User: What chemical problem does this site pose for a nanobody? The target is an S100-A1-like protein from sharks (Selachii).
Target sequence: MSFELSQVNCALQTLLKVFKDAASSDNDKTTLNRKELYDLIQNQLPSIVQDDFDERFEGFYSCLEGGSNSKVNFKEFMCLLATIVVCREEQS
Starting nanobody: DVQLQESGGGLVQAGGSLRLSCAASGSIADFIAIGWWRQAPGKEREFVARIFRPDGPKLADSVKGRFTISIDSAENTLALQMNRLKPEDTAVYYCFAFRYYLYWGQGTQVTVSS

Backbone model:
């Protein structure tokens, strides 16, 4: 069987794999804790890290019910990535 | 810059109701999250309620069943309907909005007398 994967489909599969690989426990494979999420961003998007990223990251957690102890699901992870991309585009 | 302005605070007797509003200088639709925190004298800020676009509204356990959060798209405002108020709800209520930075309003005082 031949598979033709679009660029968007490939990107989504990569993002899902990166998210799942960063999740550290069987019961929490669907979520990232704060450290896992921060390390993932720092390792995968080093060119995004700017003087104010820590402030933006803290702001993201202020939106979550559990604050700094919140776990982040894939949907929330994708939302954070979207804010990073939009912020970068507007600052350029 | 995003500017947020709260209104609707005041003095109310226990059991009463208040409706807080938060007006934003930009389109509320552009924020991924918008909501309310509160701070009682001598205490740290406490989460009250937020709308997180992927998941919808979430309220703190202490206010569930009494408070309702909503967006009025026509007015471009966030609202917090507060029913069956208790003295413990006395605080300064802050509107917040997040896109890629976190923005805060100046706060509005809510005082619930026993």
């Amino acid at each position: 069987m031949s598979f033709e994967l679009s660029q968007v489909n490939c990107a989504l599969q990569t993002l899902l794999k990166v998210f799942k690989d960063a999740a550290s426990s069987d019961n929490d494979k669907t979520t990232l804790n704060r450290k896992e999420l921060y390390d993932l961003i720092q390792n995968q998007l080093p060119s995004i890290v700017q003087d104010d990223f820590d402030e933006r990251f803290e702001g993201f957690y202020s939106c979550l019910e559990g604050g700094s102890n919140s776990k982040v699901n894939f949907k929330e992870f994708m939302c954070l990535l979207a804010t990073i991309v939009v912020c970068r585009e507007e600052q350029s | 810059d995003v500017q947020l302005q709260e209104s609707g605070g005041g003095l109310v007797q226990a059991g009463g109701s208040l409706r807080l509003s938060c007006a934003a200088s930009g389109s509320i639709a552009d924020f991924i999250a918008i909501g309310w925190w509160r701070q009682a004298p001598g205490k740290e800020r406490e989460f009250v309620a937020r709308i997180f676009r992927p998941d919808g509204p979430k309220l703190a356990d202490s206010v569930k069943g009494r408070f309702t959060i909503s967006i009025d798209s026509a007015e471009n405002t966030l609202a917090l309907q507060m029913n069956r108020l208790k003295p413990e709800d006395t605080a300064v209520y802050y509107c917040f909005a997040f896109r890629y930075y976190l923005y805060w309003g100046q706060g509005t005082q809510v005082t619930v007398s026993s």

Model: The binder must cover a largely helical, nonpolar patch, including target F60, C63, C79 and C87, while accommodating charged neighbors such as D52, R56, E65, K75, E76 and E90. All structures and binding outcomes here come from computation, not measurement. Numbering is sequential along each chain.

User: The first trial is D55->L in the binder's CDR2. What happens?

Model: D55 forms a salt bridge with target K75 but lies near the like-charged E76. Predicted binding is reduced, and the variant has no reliable pose. The bridge may be worth more than relief from the repulsion.

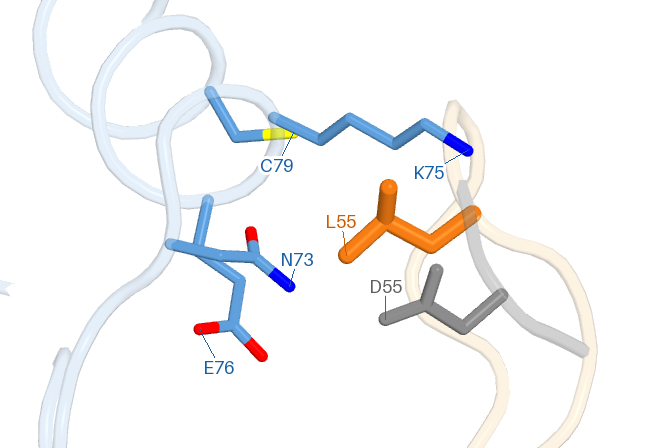
D55->L near target K75 and E76, with the old side chain gray, the new one orange and target residues blue. Each close-up shows one of several predicted models, with close polar atoms joined by dashes; the text goes by what most predictions agree on, which may be fewer bonds.

User: What about F52->L, F96->Y and Y101->G together?

Model: Binder F52 rests on target E76 and C79, and F96 on C63. Y101 lies against target D52 and R56 and hydrogen-bonds to D52 and Q91. The variant comes out far behind in the prediction, with its placement uncertain. Glycine removes an entire contacting side chain, but this trial cannot apportion the blame.

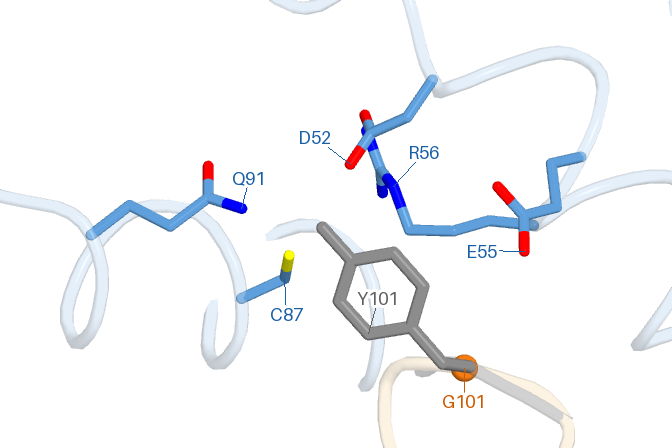
Y101->G, overlaid on the earlier pose, with target D52, R56 and Q91.

User: And I32->S with F98->I and Y100->L?

Model: I32, in CDR1, touches target C79. In CDR3, F98 covers G59, F60 and C63, while Y100 spans R56, T83, C87 and E90, hydrogen-bonding to the last. The calculation strongly disfavors the set and gives no dependable pose. All three side chains shrink, so lost packing is a plausible shared cause.

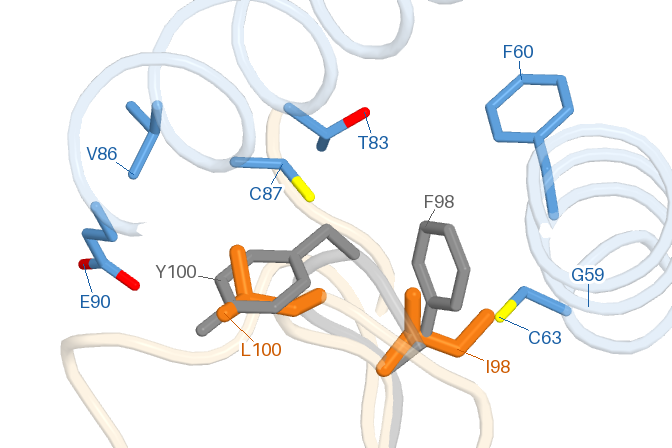
Y100->L and F98->I, overlaid on the earlier pose, with target F60, C63, T83 and C87.

User: How does R99->H fare?

Model: This CDR3 arginine makes a salt bridge with target E90. Predicted affinity is lower, and the binding geometry is unresolved. Histidine is shorter and mostly uncharged, so it probably cannot sustain the bridge.

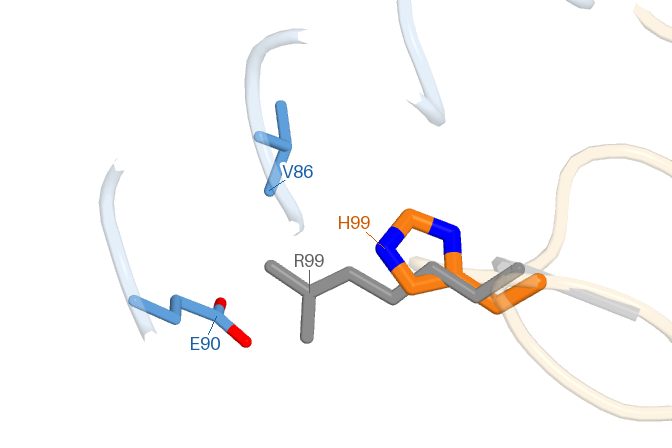
R99->H beside target V86 and E90.

User: What does Y101->D do?

Model: It replaces the tyrosine that meets target D52, R56 and Q91. Predicted binding is sharply reduced, with no trustworthy pose. Aspartate could in principle pair with R56, but it gives up the ring and brings negative charge toward D52. Either could explain the loss.

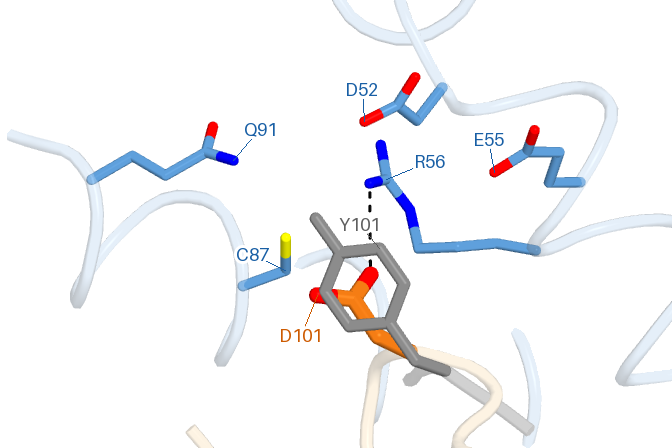
Y101->D among target D52, E55, R56 and Q91.

User: What about I32->T?

Model: The isoleucine sits against target C79. Threonine is heavily disfavored by the calculation, and the complex is left poorly defined. It keeps the branched shape but is smaller and carries a hydroxyl, which suggests this spot needs nonpolar bulk.

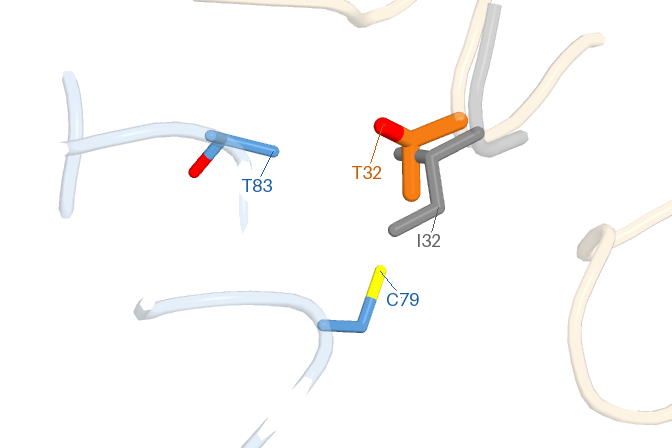
I32->T near target C79 and T83.

User: And R99->Y?

Model: This again replaces the partner of target E90. The variant comes out behind in the prediction and lacks a convincing pose. Neither histidine nor tyrosine substitutes for arginine, so its positive charge and reach probably matter.

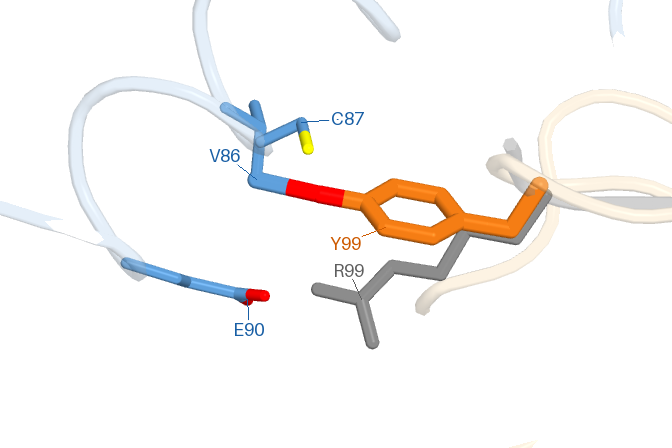
R99->Y with target V86, C87 and E90.

User: What happens with F52->L alone?

Model: The binder's phenylalanine contacts target E76 and C79. Predicted binding is essentially unchanged, so F52 stays. Leucine only grazes E76, implying that the ring is dispensable here. The earlier loss with this replacement probably arises from F96->Y, Y101->G or the combination.

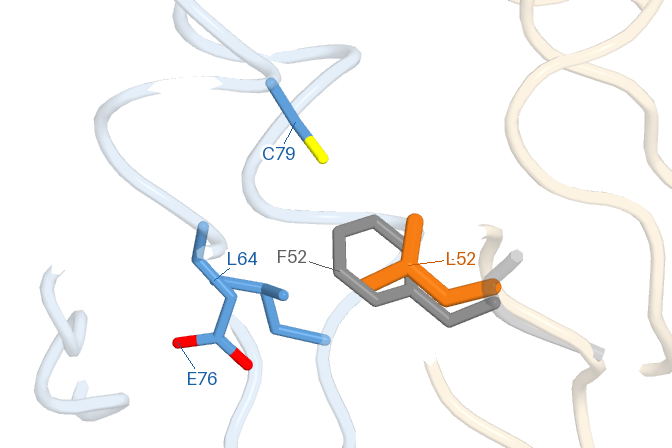
F52->L near target L64, E76 and C79.

User: How about Y100->F?

Model: The tyrosine lies along target R56, T83, C87 and E90, with a hydrogen bond to E90. Predicted affinity is about the same, and the replacement is not kept. Phenylalanine meets T83, V86, C87 and E90 without that bond, so the hydroxyl appears to add little.

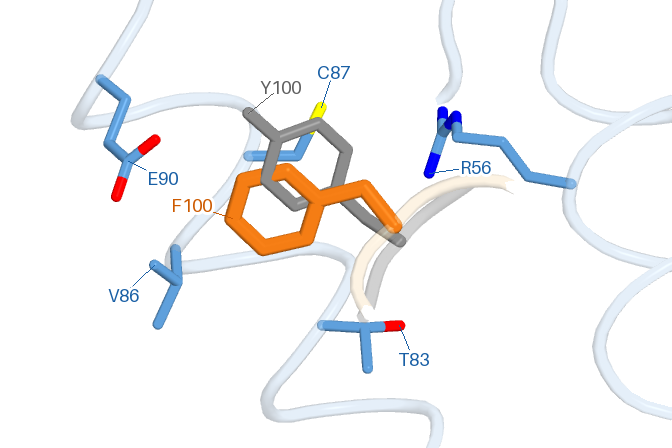
Y100->F with target R56, T83, V86, C87 and E90.

User: What does I32->Q give?

Model: The contact in question is again with target C79. Predicted binding is reduced, though less than with threonine, and no pose is well supported. Glutamine has length, but its polar amide is probably a poor match for this nonpolar surface.

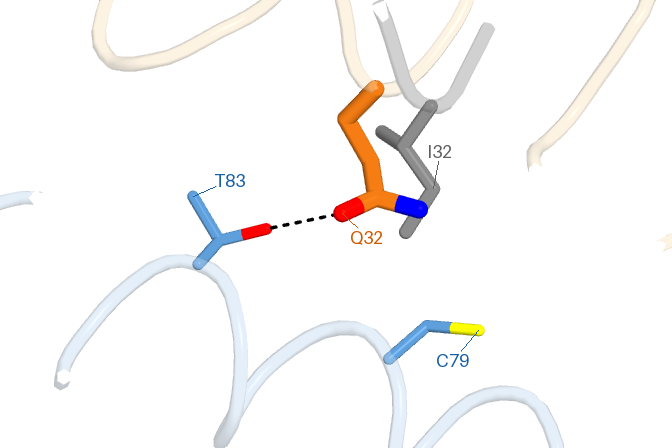
I32->Q beside target C79 and T83.

User: And I32->F, F96->Y and Y101->E together?

Model: The original residues touch target C79, C63 and the D52, R56 and Q91 group, respectively. Predicted affinity is much lower, and the binder's position is uncertain. Glutamate may repeat aspartate's problem at 101, but the other two replacements cannot be judged separately.

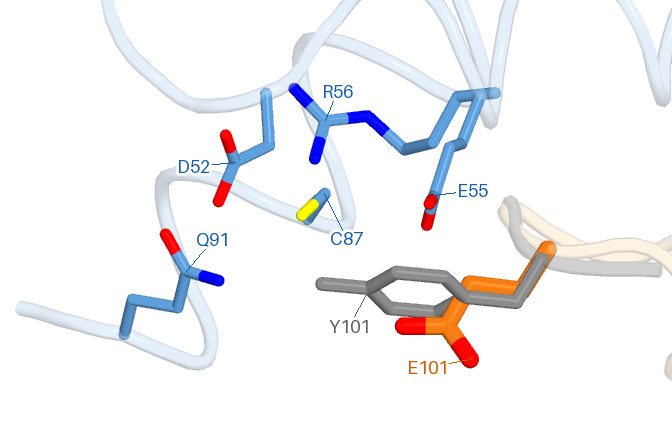
Y101->E among target D52, E55, R56 and Q91.

User: What about K58->V?

Model: This CDR2 lysine lies against target E65 and forms a salt bridge with it. Valine is favored by the calculation, and this design becomes the baseline. V58 only brushes E65, but binder F52 gains contact with target L64, and D55 is no longer close to E76. The gain may come from the loop settling differently, outweighing the lost bridge.

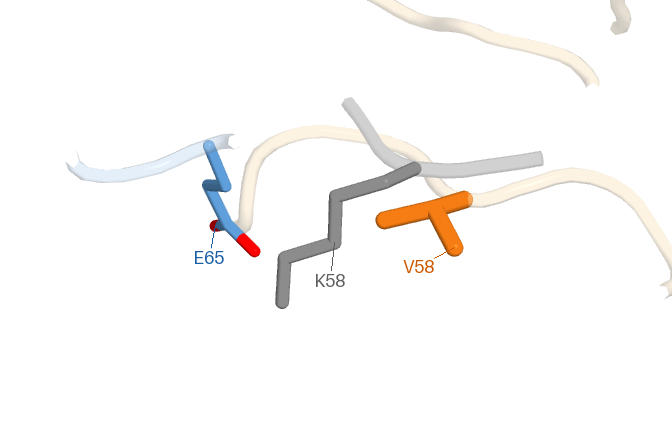
K58->V next to target E65.

User: How does A33->I do on that baseline?

Model: The CDR1 alanine touches only target C63. Predicted binding is greatly improved, and I33 is carried forward. It reaches target F60 and L64 as well as C63, probably filling nonpolar space that a methyl group leaves empty. Binder I32 trades target T83 for L80. The backbone hydrogen bond from binder W37 moves from target S62 to C63, while R50 loses its own bond to C63.

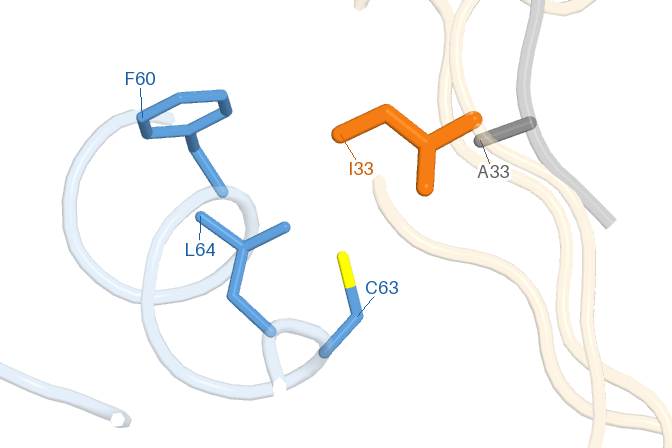
A33->I with target F60, C63 and L64.

User: What about I34->V, R50->N and Y100->Q?

Model: I34 has no steady target contact. In this baseline, binder R50 forms a salt bridge with target E65, and Y100 rests on R56 and C87. The set comes out ahead in the prediction and becomes the baseline. N50 hydrogen-bonds to the backbone of C63, Q100 keeps the C87 contact, and V34 makes no lasting contact. Binder W37 returns to target S62, and F47 picks up L64 as I33 loses it. The new backbone bond may help, but no replacement can be credited individually.

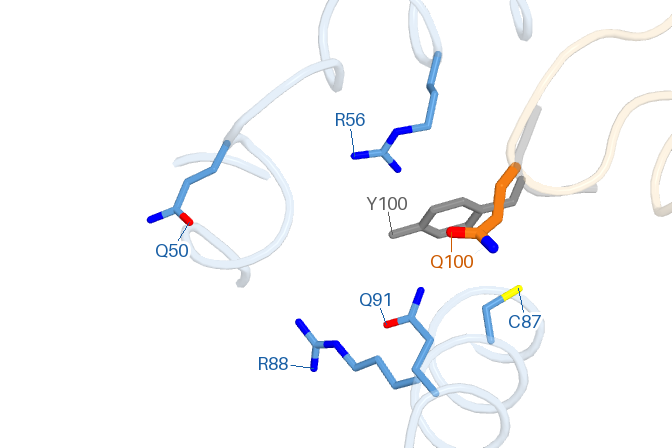
Y100->Q near target R56, C87 and Q91.

User: And F31->L with P54->A and P57->I?

Model: Of these binder residues, only P54 consistently touches the target, at K75, E76 and C79. The calculation disfavors the combination. None of the new residues makes a steady contact. Losing P54's packing could be responsible, as could removing two prolines that restrain CDR2.

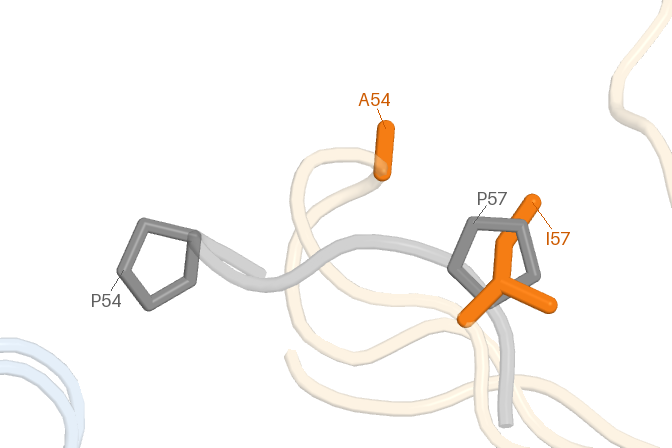
P54->A and P57->I, with the old binder overlaid on the new pose and no target residue near enough to draw.

User: What happens with I32->L?

Model: I32 now lies against target C79 and L80. Predicted binding is about level, so isoleucine stays. Leucine keeps both contacts, and binder Q100 gains a hydrogen bond to target Q91. Alongside the threonine and glutamine results, this suggests that nonpolar bulk matters more than exact branching.

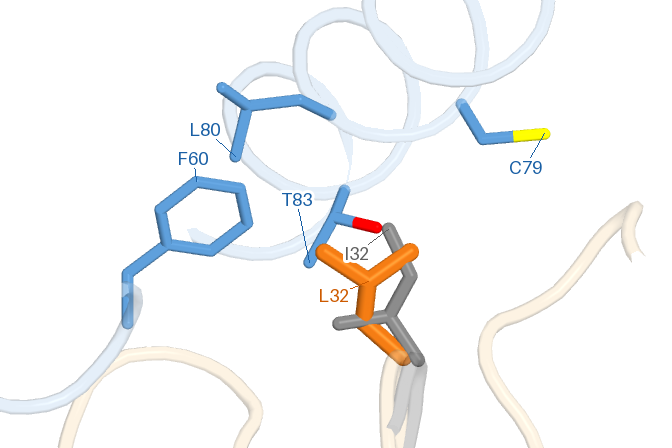
I32->L with target F60, C79, L80 and T83.

User: And G56->E?

Model: This CDR2 glycine makes no persistent contact with the target. Predicted affinity barely changes, and the baseline stands. Glutamate finds no steady partner either. Binder D55 loses its bridge to target K75, so that bridge appears dispensable in this design, and it may not fully explain the D55->L result.

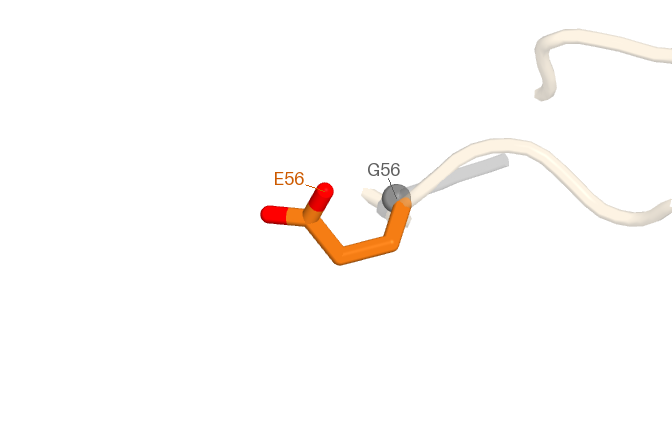
G56->E, with no target residue near enough to draw.

User: Which design is best overall?

Model: The one carrying A33->I, I34->V, R50->N, K58->V and Y100->Q. It comes out far ahead of the start in the prediction, with a confidently modelled interface.
Final sequence: DVQLQESGGGLVQAGGSLRLSCAASGSIADFIIVGWWRQAPGKEREFVANIFRPDGPVLADSVKGRFTISIDSAENTLALQMNRLKPEDTAVYYCFAFRQYLYWGQGTQVTVSS

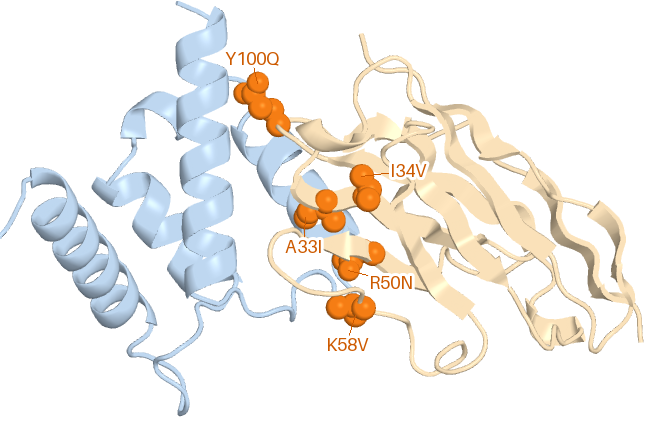
The final complex, with the target pale blue, the binder pale orange and side chains that differ from the start as orange spheres.

User: What does this target want from a binder?

Model: The predictions favor aliphatic bulk in CDR1: isoleucine at binder position 33 against target F60 and C63, and isoleucine or leucine at 32 against C79 and L80. Binder F96 and F98 also cover C63, while W37 and N50 hydrogen-bond to the target backbone, though none of these four is varied alone.

Around that core, they favor binder Y101 against target D52 and R56, R99 paired with E90, and aspartate over leucine at 55. Valine is preferred to lysine at 58, so not every salt bridge is worth keeping. Position 52 tolerates leucine, and 100 accepts phenylalanine or, in combination, glutamine.

The predictions argue against polar side chains at 32, an acid at 101, an uncharged ring at 99 and, more tentatively, removing the CDR2 prolines.